Reshaping a minibinder against a Devosia cupin protein

We begin with a 77-residue minibinder that has no reliably predicted position on its target, a cupin domain-containing protein from Devosia. All structures and outcomes here come from computer prediction, and real binding may differ.

The target sequence, possibly one domain of the protein: MAERSYALRPGEKTAGYGEAVKASAMATGGAMTLIRSDTTGGAPWHVHTREDEFFYVVSGRIRVWHGTRVTDLDTDGFVFLPRGEPHAWDVLSAEARVLLMTVPAMLETFLDEFHAATNEEERYVVAARYGVSFLPEDFDPASWTYPD

The starting binder: MSELKKLAKELLDLVVELNRKGVRGVALPGKPVKDDDSIVGTLAYYDEETGKIKVVKVDKENVREYIEMLKRKLRRV

Computed backbone of the complex, before any changes:
């Protein structure tokens, strides 16, 4: 049987992705996704229903709205964003490098399909396929009912 | 909280619970309510008749119908 472990030197890629995707569903057998994101912006209020999400800040500064709390994070900062709980985030610096991680995998596949969609209806179908819901702009996190 | 916002929250809670129980193809990926209090959002759900995910605009006139539809789906899990 083939060995499942792997390593990526700088610039090396997992099959089917650019160098930013360090762990994919295919590469890890579904265990986790890890994306090294170089970004100027975050995401509006949303909830993942199948994956827990984790951010680790390599450089720059981000703001995370998670539940009723707001936390600003820079280098070595970390946040755990469990499934079923809404969050939003944004980049406060000119740019940030953030490790976006999920357990189990599939964030990379969701993002790939979401960005490939050619219109809003197709994006809505992708969101439904992956169990991602976006919340209204006036969402009040204090109104959220958390699961047991 | 307005009655429409309470119904919108109930709809969202049902979507989340269905996903928690493994029902696929259901989400609220639509535009958030802004300056039009008549619009709840956009619901995506699996339509058994067509075998496709159907995308519908939810408003004050149909939100209760969709809440009941999702409740029926949840009872079948």
């Amino acid at each position: 049987m083939a060995e499942r472990s792997y390593a990526l030197r700088p610039g090396e890629k997992t099959a089917g992705y650019g160098e930013a995707v360090k762990a994919s569903a295919m590469a890890t057998g579904g265990a986790m996704t890890l994306i090294r994101s170089d970004t100027t912006g975050g995401a509006p209020w949303h909830v993942h229903t199948r994956e827990d999400e984790f951010f680790y800040v390599v450089s720059g500064r981000i703001r995370v709205w998670h539940g009723t709390r707001v936390t600003d994070l820079d280098t070595d900062g970390f946040v755990f964003l469990p499934r079923g709980e809404p969050h939003a985030w944004d980049v406060l610096s000119a740019e940030a490098r953030v490790l976006l991680m999920t357990v189990p995998a599939m964030l990379e596949t969701f993002l790939d399909e979401f960005h490939a969609a050619t219109n809003e209806e197709e994006r809505y179908v992708v969101a439904a396929r992956y169990g991602v819901s976006f919340l209204p702009e006036d969402f009040d996190p204090a109104s959220w009912t958390y699961p047991d | 909280m307005s009655e429409l916002k309470k119904l919108a929250k109930e709809l969202l809670d049902l979507v989340v619970e269905l996903n928690r129980k493994g029902v696929r193809g259901v989400a609220l990926p639509g535009k958030p309510v802004k300056d039009d209090d008549s619009i709840v959002g956009t619901l995506a759900y699996y339509d058994e008749e067509t075998g496709k995910i159907k995308v519908v605009k939810v408003d004050k006139e149909n939100v209760r119908e969709y809440i009941e539809m999702l409740k029926r789906k949840l009872r079948r899990v």

Each step makes replacements in the current lead, the best binder so far, and is judged against it.

We open with R to E at position 24, P to S at 29 and G to P at 30. Predicted binding stays about the same. These loop and first-strand replacements leave the binder without a settled placement, and we keep the starting design.

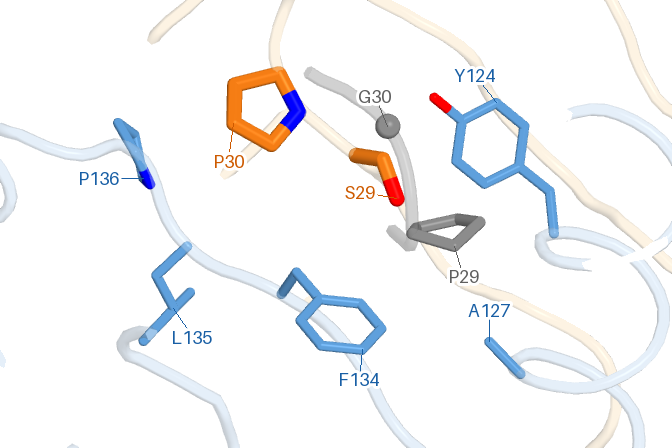
P to S at 29 and G to P at 30 near target Y124 and F134, with old side chains gray, new ones orange and target residues blue. Throughout, dashed lines are the polar contacts of just the one model drawn; only those that persist from model to model count as bonds in the text.

Next come A to V at position 27, K to E at 34 and I to H at 53, which are expected to hurt. They touch two strands and a loop, but no dependable interface exists to explain why.

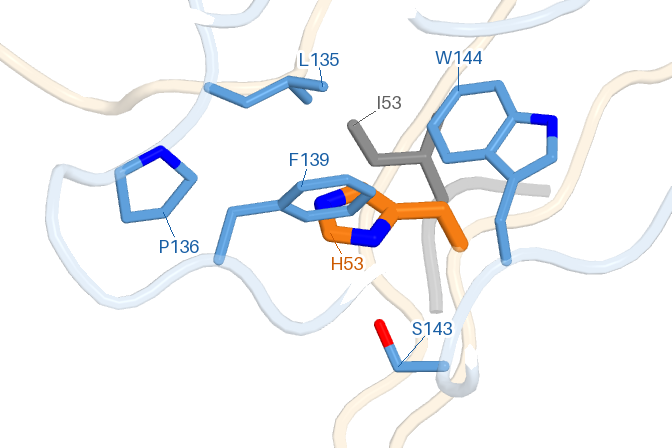
I to H at 53 near target L135 and W144, with the old binder laid onto the new pose.

N to D at position 19 is predicted to diminish binding. It adds a negative charge to the first helix, and the binder's placement remains uncertain.

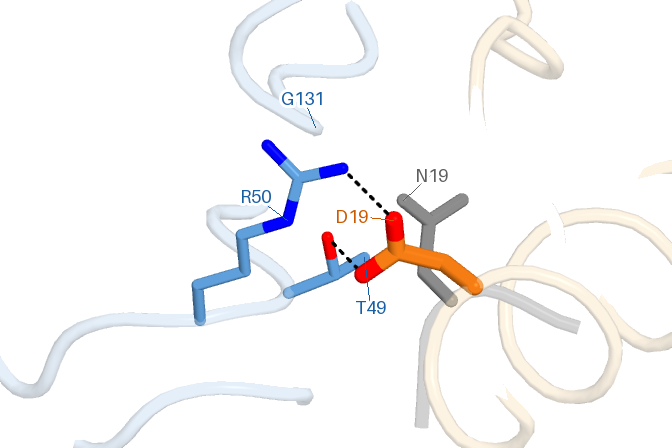
N to D at 19 near target T49, R50 and G131.

Now take K to G at position 5, L to Y at 12 and R to E at 24. The set is expected to hurt. Glycine can loosen a helix, though without trustworthy contacts that is a guess.

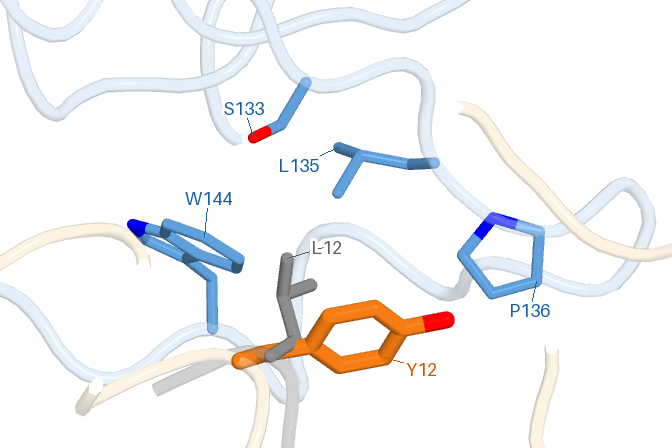
L to Y at 12 near target L135, P136 and W144.

With T to E at position 42, predicted binding diminishes. The second strand trades a branched side chain for a charged one, and the binder still does not settle.

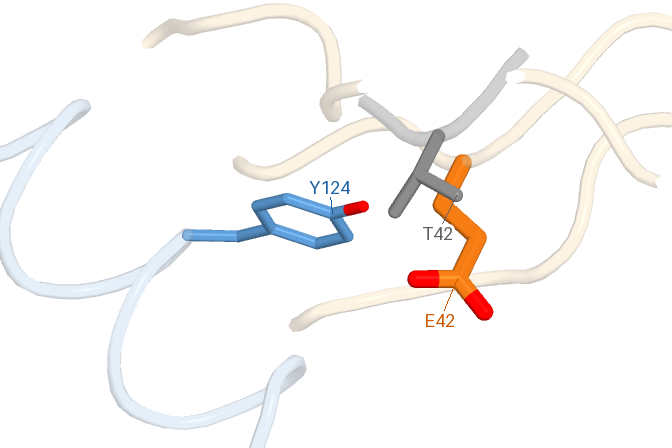
T to E at 42 near target Y124.

Then we try R to Y at position 24, T to W at 42 and I to Y at 53. These aromatics are expected to hurt. Again no clear placement emerges, so the starting design remains the current lead.

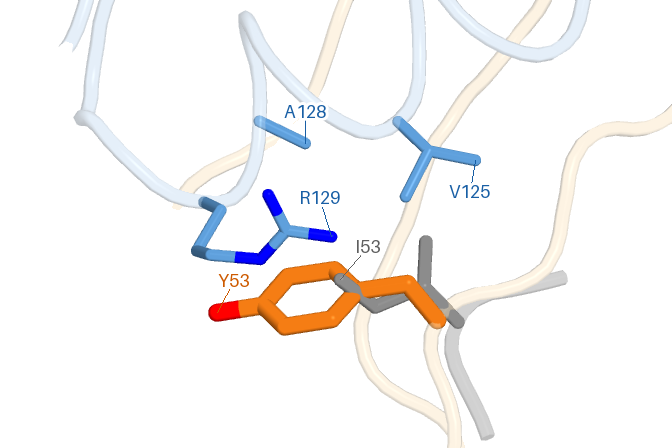
I to Y at 53 near target V125, A128 and R129.

R to F at position 20 is predicted to boost binding greatly. The binder now has a defined position, with F20 on its first helix resting against target T49, R83, G84 and P147. A neutral ring can lie against proline and backbone, whereas the old arginine may have been repelled by target R83. This becomes the current lead.

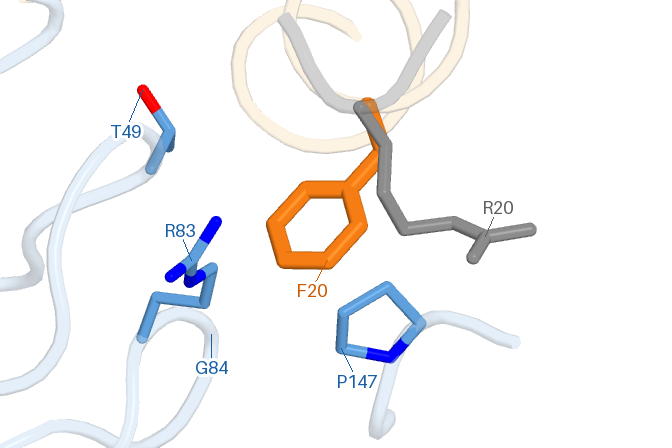
R to F at 20 among target T49, R83, G84 and P147.

On that background we make A to S at position 27, P to A at 29 and G to M at 30. Together they are expected to help a great deal. All lie in the binder's first strand. S27 keeps alanine's contact with target A128 and adds a hydrogen bond to its backbone. A29 touches target Y124, as proline did, and also F134. Where glycine only grazed the target, M30 pairs backbone to backbone with F134 and lies against L135 and P136.

Elsewhere, binder D13 gains a hydrogen bond to target T145, binder P32 meets target D138, and binder A44 meets target Y124, while binder K5 loses its salt bridge to D138. A more regular strand plausibly pairs better with the target, but we cannot credit any single replacement. All three join the current lead.

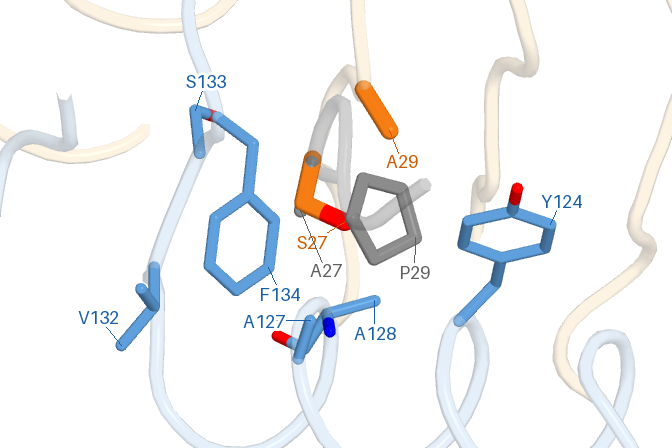
A to S at 27 and P to A at 29 near target Y124, A128 and F134.

For V to E at position 16, the prediction is sharply diminished binding. Valine sits against target W144 and P147, while glutamate finds no steady partner. The binder shifts, and its K9 and D13 lose hydrogen bonds to target S143 and T145, respectively. This greasy patch probably cannot accommodate a charge.

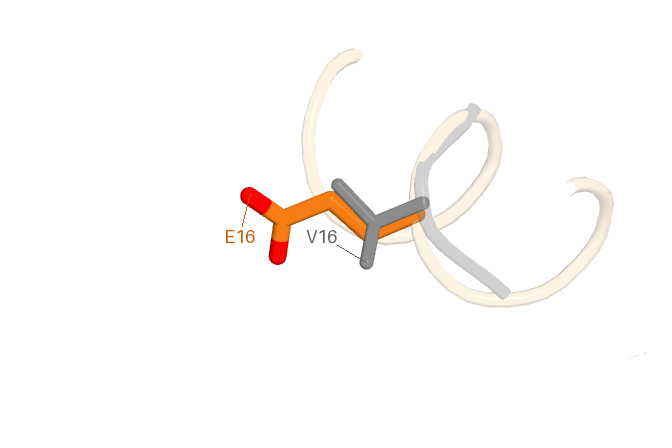
V to E at 16, with the old binder laid onto the new pose and no target residue close enough to draw.

We turn to F to R at position 20, G to Y at 25 and P to Y at 32, which are expected to hurt badly. The defined placement disappears, including binder P32's contact with target P136 and D138. Removing F20 is a likely cause, given what it achieved alone, though the loop tyrosines may contribute.

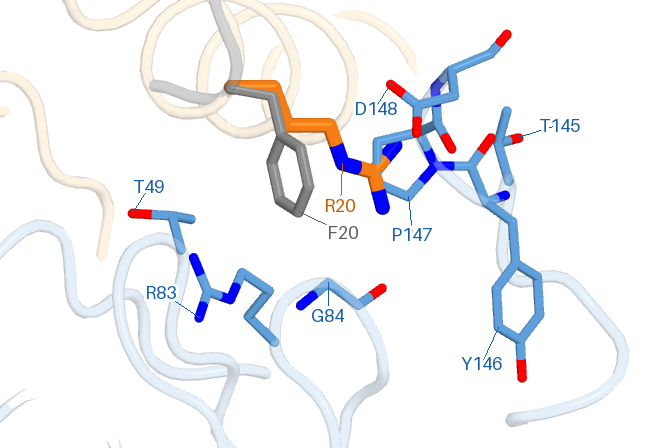
F to R at 20 near target T49, R83 and P147, with the variant laid onto the earlier pose.

The combination of R to A at position 24, M to I at 30 and A to L at 44 is predicted to diminish binding greatly. The binder's placement becomes uncertain. Its R24 had touched target R50 despite their like charges, its M30 had paired with target F134, and its A44 had met target Y124. Branching at 30 or bulk at 44 may fit poorly, but we cannot separate the effects.

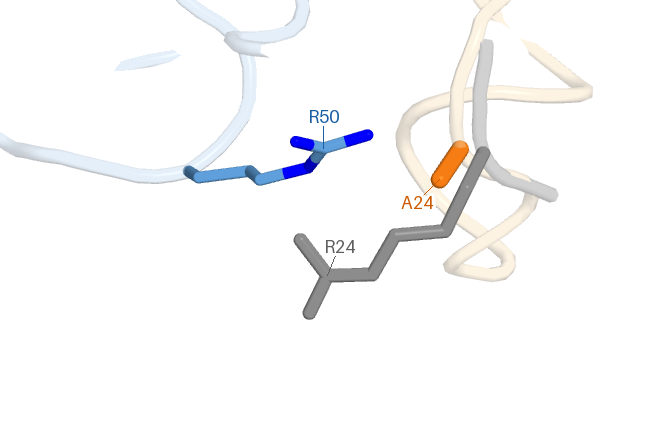
R to A at 24 beside target R50, with the variant laid onto the earlier pose.

What about G to S at position 25, S to A at 27 and K to P at 31? They are expected to hurt considerably. Binder S25 gains a backbone hydrogen bond with target A128, but A27 loses serine's bond to that residue. Binder P31 only skims the target, and neighboring P32 comes away from target P136 and D138. The lost bond or a distorted loop could be responsible.

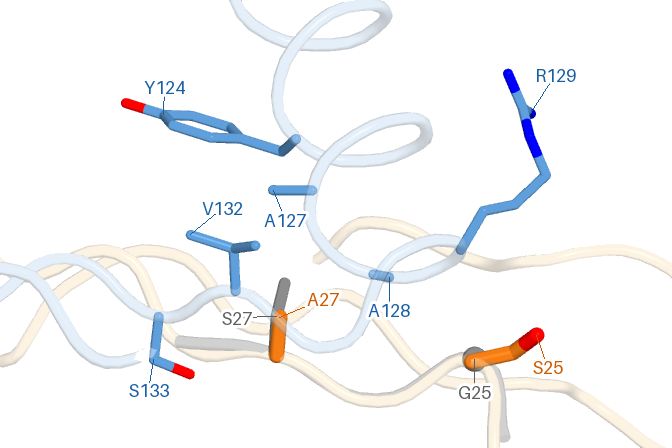
S to A at 27 and G to S at 25 near target A127, A128 and R129.

K to E at position 31 leaves predicted binding essentially unchanged. Either side chain merely brushes target P136, which may be why reversing the charge matters little. Binder K9 stops nestling against target S143, at no evident cost. We keep the current lead.

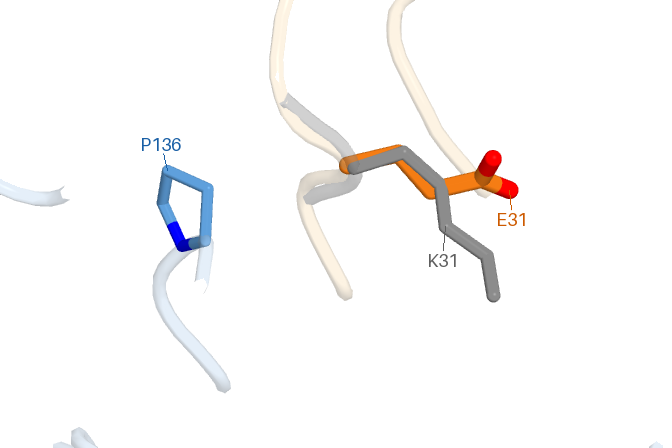
K to E at 31 beside target P136.

Consider D to W at position 13, N to V at 19 and F to L at 20. A steep drop in binding is predicted, and the binder no longer settles anywhere. The replacements remove the side chains that hydrogen-bond to the target, D13 to T145 and N19 to T49, along with the ring at 20. Any of these losses could matter.

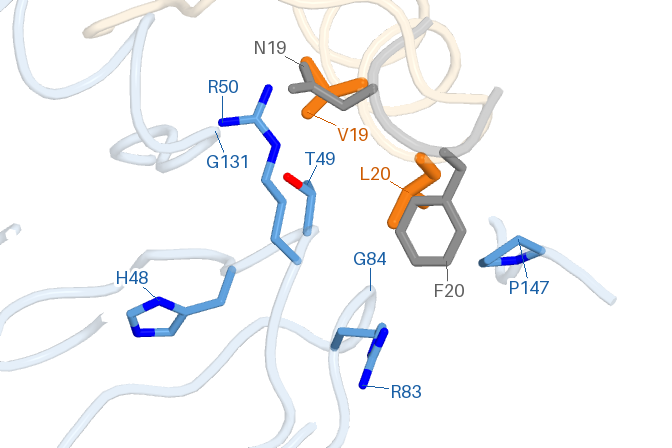
F to L at 20 and N to V at 19 near target T49, R83 and P147.

Now we make F to Y at position 20, M to L at 30 and V to W at 55. These are expected to hurt severely. Binder Y20 retains only target P147, perhaps because its hydroxyl does not fit. Binder L30 keeps the backbone pairing but loses target L135, and W55, on the third strand, keeps target E121 but loses Y124. Binder K9 and D13 also lose hydrogen bonds, so the blame is hard to assign.

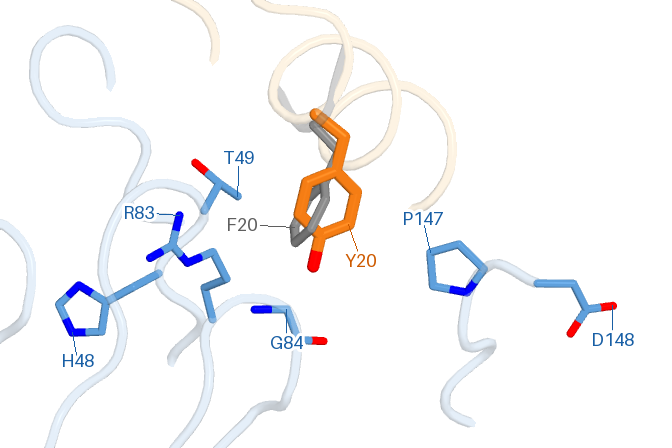
F to Y at 20 near target T49, R83, G84 and P147.

V to I at position 23 is expected to make little difference. Both loop side chains only graze target R50, so the added carbon seems to have little to do. Binder S27 gains contact with target A127, and binder K9 eases away from target S143. The current lead stays.

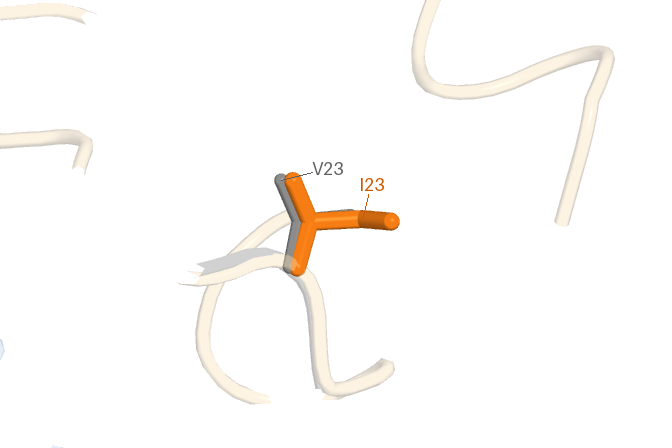
V to I at 23, with no target residue close enough to draw.

The best design therefore carries F20, S27, A29 and M30, and is predicted to bind far better than the start: MSELKKLAKELLDLVVELNFKGVRGVSLAMKPVKDDDSIVGTLAYYDEETGKIKVVKVDKENVREYIEMLKRKLRRV

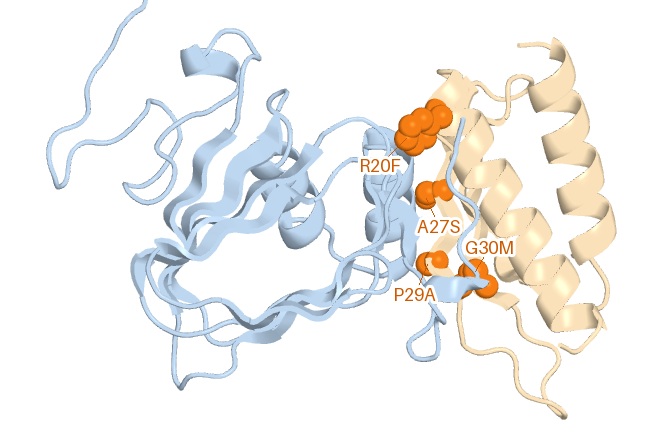
The whole final complex, with the target pale blue, the binder pale orange and side chains that differ from the start as orange spheres.

So what does this target want? On the binder's first helix, the predictions favor phenylalanine at 20, against target T49, R83, G84 and P147, and a nonpolar side chain at 16, against target W144 and P147. Single replacements support both, and argue against arginine at 20 and glutamate at 16. Around them, binder L12 covers target L135 and W144, while polar K9, D13 and N19 supply hydrogen bonds.

The predictions also favor a strand whose backbone pairs with target F134 through binder L28 and M30, with serine at 27, alanine at 29 and methionine at 30 supported as a group. Binder T42, A44, I53 and V55 cover the target helix from E121 to A128, and P32 rests on target P136 and D138. Extra bulk at 44 or 55, and leucine or tyrosine at 20, appear only in poorer combinations, so avoiding them is tentative advice. Binder positions 23 and 31 tolerate the single replacements tried, with no predicted gain.